Scientist: A phenylalanine on one of the target's loops lies against both helix 1 and helix 2 of our 72-residue minibinder. The target is a DUF2513 domain-containing protein from an unclassified Synechococcus, possibly just one domain of it.

Target sequence: MFSDPFIDEQFIRKLLRDINERRNDLPLHDRKIWPDAPDKILDHLQIIIDHNLIEGALIPFRGERTICIDKITWQGEEVLNRSS

Starting binder: SDEEGRAVLREAQRIIVVFEDLGDQLDREEVLEALRSALEKLKGVLSAEQADIRAEAEEYIRSVKRLIARFQ

Colleague: That is the target's Phe61. Binder helix 1 also runs across the target's strands and the loop holding its Pro27 and His29. All structures and outcomes here are computed, and no experiment confirms them.

Scientist: What does Glu30Lys do, in binder helix 2?

Colleague: Predicted affinity falls. Glu30 rests against the target's Phe61 and Arg62 and hydrogen-bonds to that arginine's backbone. Lysine keeps only Phe61, plausibly because its positive charge is unwelcome beside an arginine.

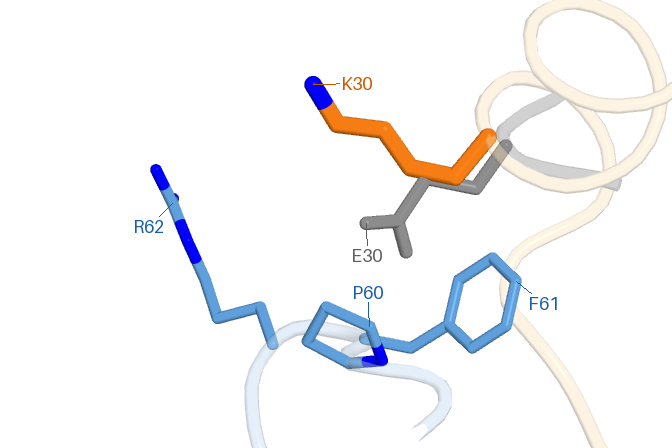
Glu30Lys near target Pro60, Phe61 and Arg62, with the old side chain gray, the new one orange and target residues blue. Here and below, any dashes link polar atoms that lie close in one sampled model; the description keeps to bonds found in a majority of the models.

Scientist: And Val18Leu, in helix 1?

Colleague: A large predicted loss. Val18 sits against the target's Thr66, and with leucine the binder cannot be placed reliably. Both are hydrophobic, so the longer side chain may simply lack room.

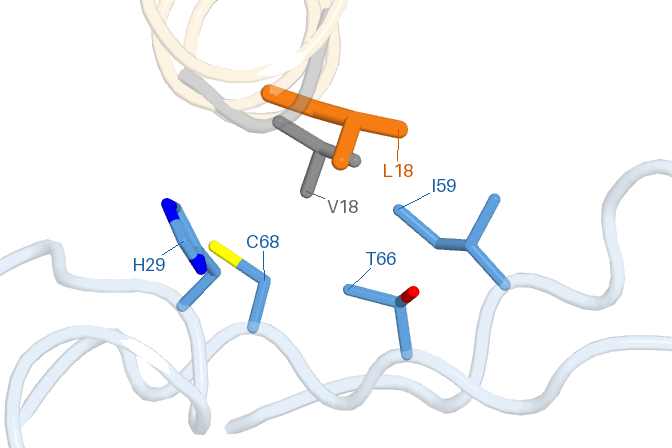
Val18Leu with target His29, Ile59, Thr66 and Cys68.

Scientist: How does Asp21Glu fare, a turn further along?

Colleague: Predicted affinity decreases sharply. Asp21 nestles against the target's His29, hydrogen-bonds to it and forms a salt bridge with its Lys32. Glutamate keeps the charge, yet the binding arrangement becomes uncertain, suggesting that reach matters.

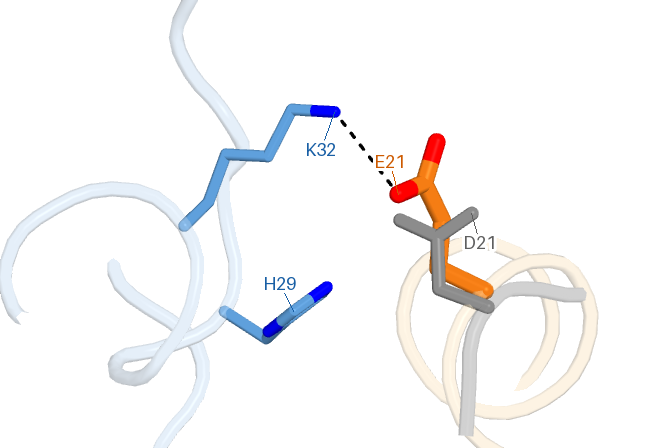
Asp21Glu with target His29 and Lys32.

Scientist: What about Asp21Tyr?

Colleague: It is predicted to weaken binding greatly, and no dependable complex emerges. Tyrosine lacks the charge to pair with the target's Lys32. Together with glutamate, it suggests this spot suits a short acid.

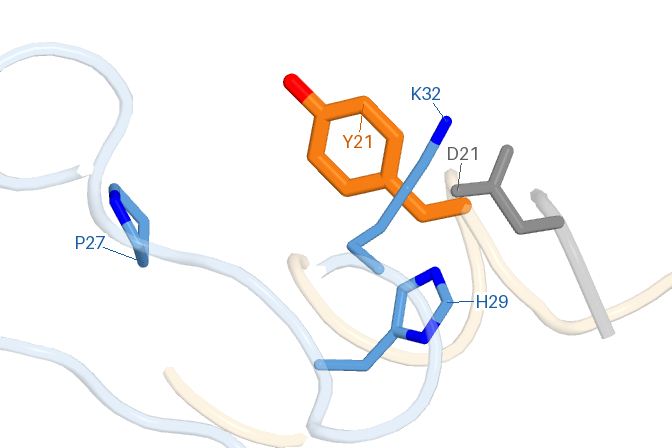
Asp21Tyr with target Pro27, His29 and Lys32.

Scientist: Next door is Leu22Gln.

Colleague: The predicted effect is strongly negative. Leu22 lies against the target's His29 and Arg31, whereas the glutamine candidate has no trustworthy placement. Those polar residues also offer a ring face and a carbon chain, which leucine probably covers better.

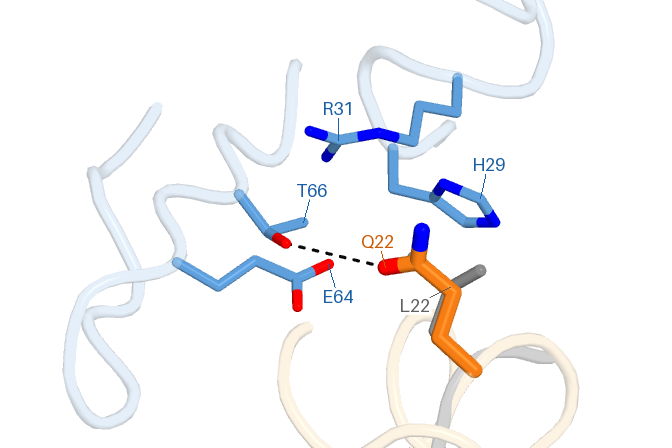
Leu22Gln with target His29, Arg31, Glu64 and Thr66.

Scientist: And Leu22Tyr?

Colleague: Predicted affinity falls, though less steeply. Tyrosine hydrogen-bonds to the target's Arg31 and Glu64 and touches Arg31 and Thr66, while binder Glu30 gains a salt bridge to target Arg62. But it leaves His29, and the new bonds apparently don't make up for leucine's fit.

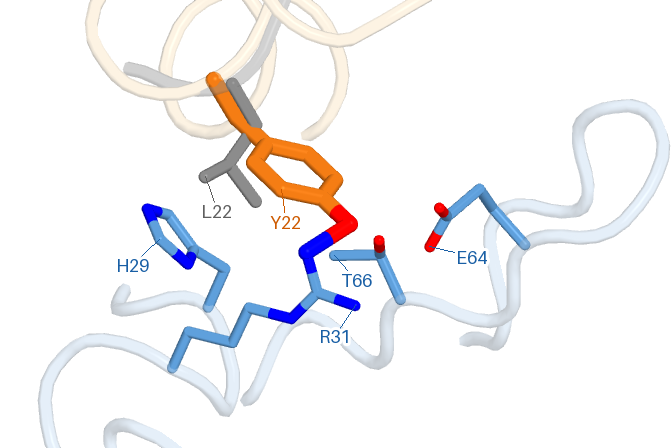
Leu22Tyr with target His29, Arg31, Glu64 and Thr66.

Scientist: What happens with Ile15Tyr, also in helix 1?

Colleague: Predicted affinity rises. Ile15 makes no consistent contact, but tyrosine reaches the target's Ile59, and binder Val31 now meets target Phe61. The larger ring probably covers hydrophobic surface beyond isoleucine's reach. This becomes the best design so far, and the edit carries forward.

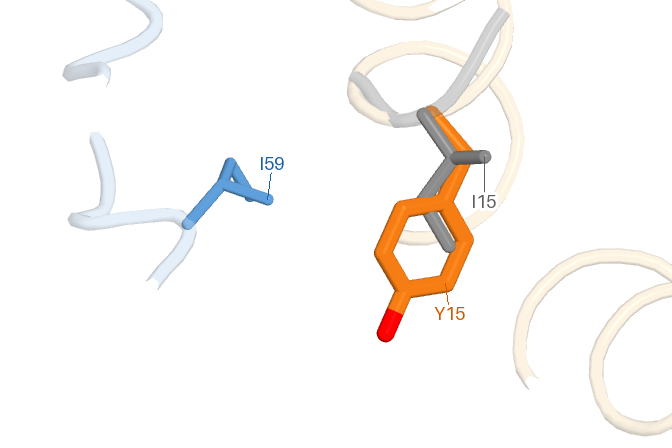
Ile15Tyr with target Ile59.

Scientist: On that background, what does Gln13Asp do, earlier in the helix?

Colleague: It brings a predicted loss. Gln13 leans on the target's Pro27, which aspartate only grazes. Binder Phe19 picks up target Ile59, but binder Val31 loses Phe61. Aspartate may be too short to cover the proline ring.

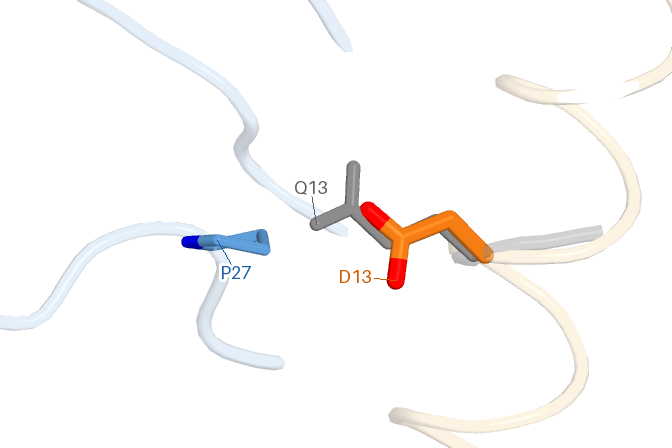
Gln13Asp with target Pro27.

Scientist: And Val31Gln, in helix 2?

Colleague: Predicted affinity decreases. Both side chains touch the target's Phe61, so the contacts don't explain it. A polar amide may be a poorer neighbour for the ring.

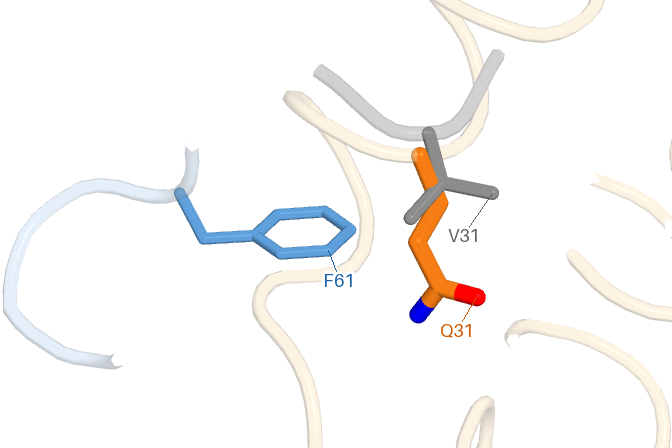
Val31Gln with target Phe61.

Scientist: How about Ala34Glu, a turn later?

Colleague: The predicted effect is negative. Alanine and glutamate both just brush the target's Phe61, and binder Arg14 adds packing against target Asp70. That shows no clear cause, though a charge near the nonpolar ring could be costly.

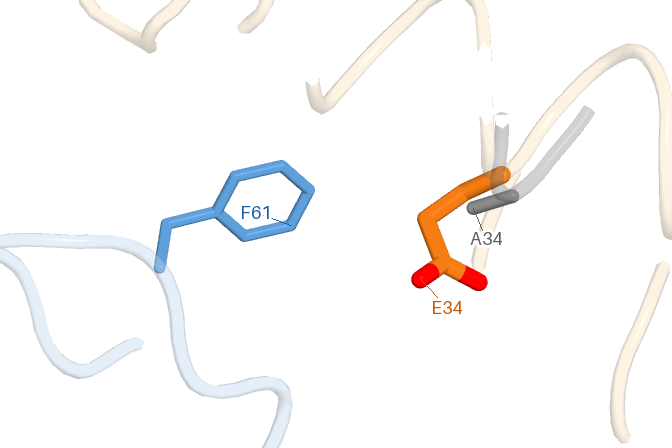
Ala34Glu with target Phe61.

Scientist: What if one candidate combines Gln13Trp, Arg14Tyr and Asp21Tyr in helix 1?

Colleague: Predicted affinity falls a long way, and the binder's position becomes unreliable. Aromatic rings replace the glutamine at target Pro27, the aspartate at target His29 and Lys32, and the arginine that lies along target Gly56, Ala57 and Cys68 and pairs with Asp70. Asp21Tyr alone already gives a large predicted loss, so the other edits can't be judged separately.

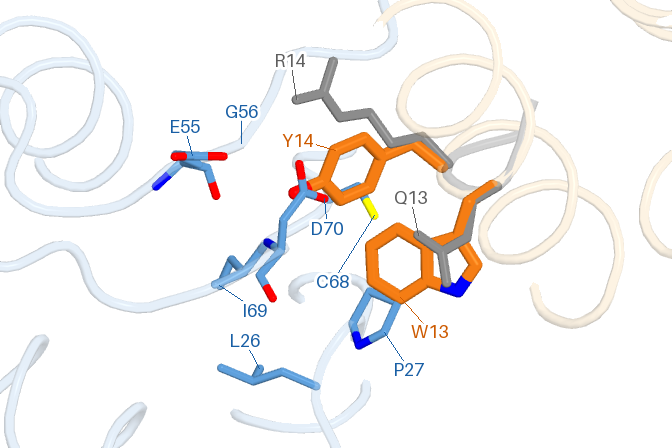
Arg14Tyr and Gln13Trp, laid onto the earlier design's pose, with target Leu26, Pro27, Glu55, Gly56, Cys68, Ile69 and Asp70.

Scientist: What does Gln13Arg do by itself?

Colleague: Predicted affinity is essentially unchanged. Arginine rests on the target's Pro27 as glutamine does, consistent with a need for enough length to cover the ring. The best design so far keeps Gln13.

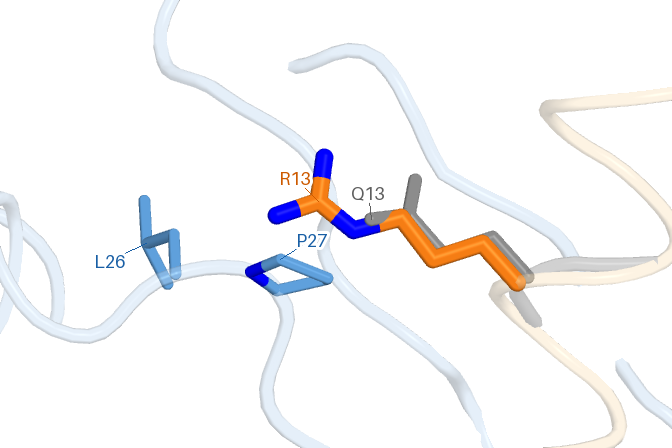
Gln13Arg with target Leu26 and Pro27.

Scientist: And Arg10Asp, earlier in helix 1?

Colleague: That is predicted to weaken binding. Arg10 only skims the target's Glu55 and Asp70. Aspartate holds no contact, and binder Arg14 loses target Gly56. Even a loosely placed positive charge may help beside these acids, which would repel aspartate.

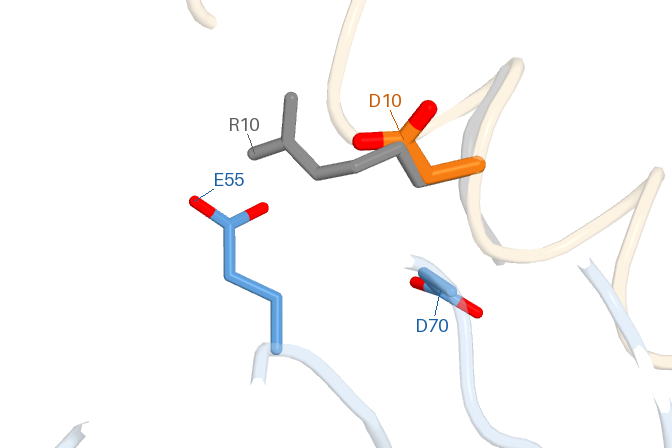
Arg10Asp with target Glu55 and Asp70.

Scientist: How does Phe19Arg come out, in the same helix?

Colleague: As a large predicted loss. Phe19 sits against the target's Phe61, and with arginine no convincing complex forms. A charged group probably suits this hydrophobic contact poorly.

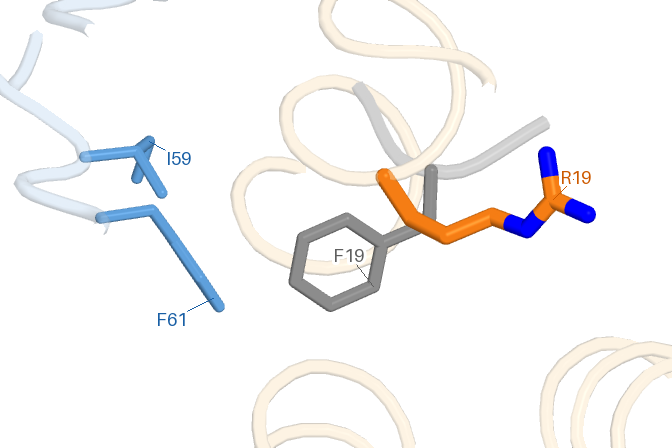
Phe19Arg, laid onto the earlier design's pose, with target Ile59 and Phe61.

Scientist: What about Arg10Tyr?

Colleague: Predicted affinity decreases steeply. Tyrosine finds no lasting partner, and binder Arg14 again loses target Gly56. Both replacements remove the positive charge near the target's Glu55 and Asp70, a likely shared cause. The contacts don't explain why tyrosine fares worse than aspartate.

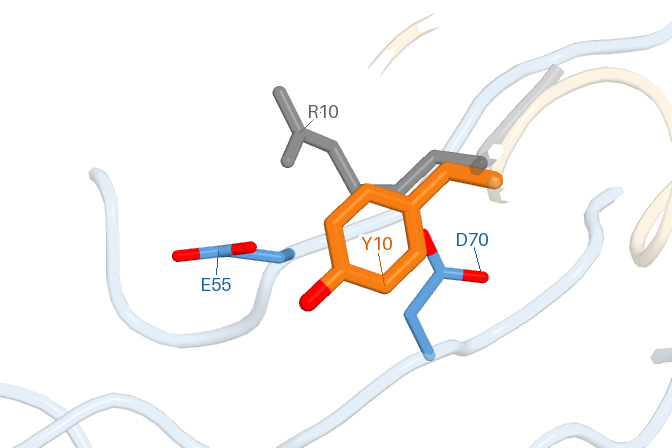
Arg10Tyr with target Glu55 and Asp70.

Scientist: And Phe19Leu?

Colleague: Predicted affinity increases. Leucine keeps the contact with the target's Phe61. Binder Tyr15 and Ala34 now settle against that ring too, while binder Val31 leaves it. A smaller side chain that remains hydrophobic may let its neighbours close in. The best design so far now carries Tyr15 and Leu19.

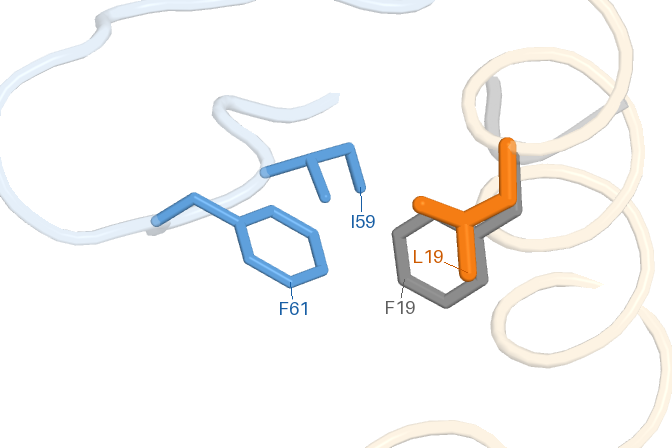
Phe19Leu with target Ile59 and Phe61.

Scientist: What about Leu26Phe and Asp27Pro in the binder's loop, together with Ala38Ser in helix 2?

Colleague: The predicted effect is positive, and all three carry forward. Binder Leu26 touches the target's Phe61 and Glu64, and phenylalanine keeps only Phe61. The new proline meets target Arg62, where aspartate had no stable contact. Neither alanine nor serine at 38 engages the target.

Elsewhere, binder Gln25 gains a hydrogen bond to target Arg31, while binder Tyr15, Val17 and Glu30 lose their packing against target Ile59, His29 and Phe61, respectively. Proline may stiffen the loop and phenylalanine may suit its aromatic neighbour, but no single edit can take the credit.

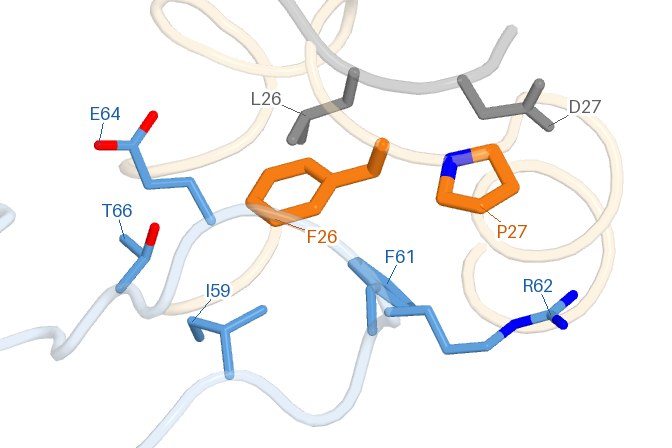
Leu26Phe and Asp27Pro with target Ile59, Phe61, Arg62, Glu64 and Thr66.

Scientist: Which design is best overall?

Colleague: That last candidate, with Ile15Tyr, Phe19Leu, Leu26Phe, Asp27Pro and Ala38Ser. It shows a large predicted gain over the start, and its interface is modelled with confidence.

Final binder: SDEEGRAVLREAQRYIVVLEDLGDQFPREEVLEALRSSLEKLKGVLSAEQADIRAEAEEYIRSVKRLIARFQ

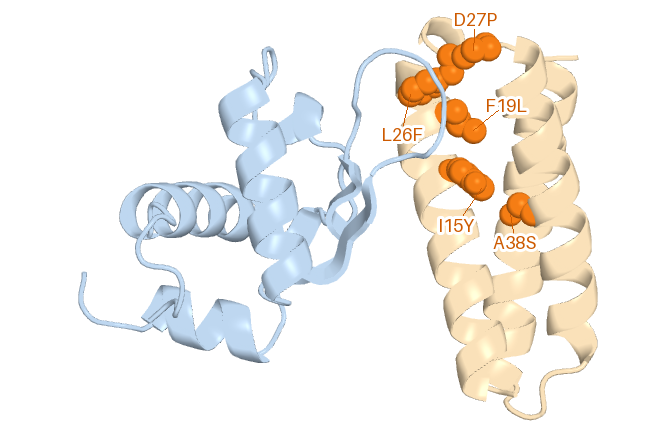
The whole final complex, with the target pale blue, the binder pale orange and the side chains that differ from the start as orange spheres.

Scientist: So what does this target want from a binder?

Colleague: The predictions favor nonpolar surface around the target's Phe61, supplied by binder Tyr15, Leu19, Phe26 and Ala34. Along binder helix 1, they favor a compact valine at 18 against target Ile59, Thr66 and Cys68, leucine at 22 against target His29 and Arg31, and glutamine or arginine at 13 over target Pro27. Binder Val17 also covers target Pro27, Leu28 and Cys68, though no candidate varies it.

They also favor matched charges: binder Arg10 and Arg14 near target Asp70, the short Asp21 at target His29 and Lys32, and Glu30 at target Arg62. Binder Gln25 adds hydrogen bonds to target Arg31, Thr66 and the backbone of Glu64. The predictions argue against enlarging binder positions 18 and 21, putting polar groups at 22, removing the positive charge at 10, reversing the charge at 30, and placing charged or polar side chains at 19, 31 or 34 beside the target's Phe61.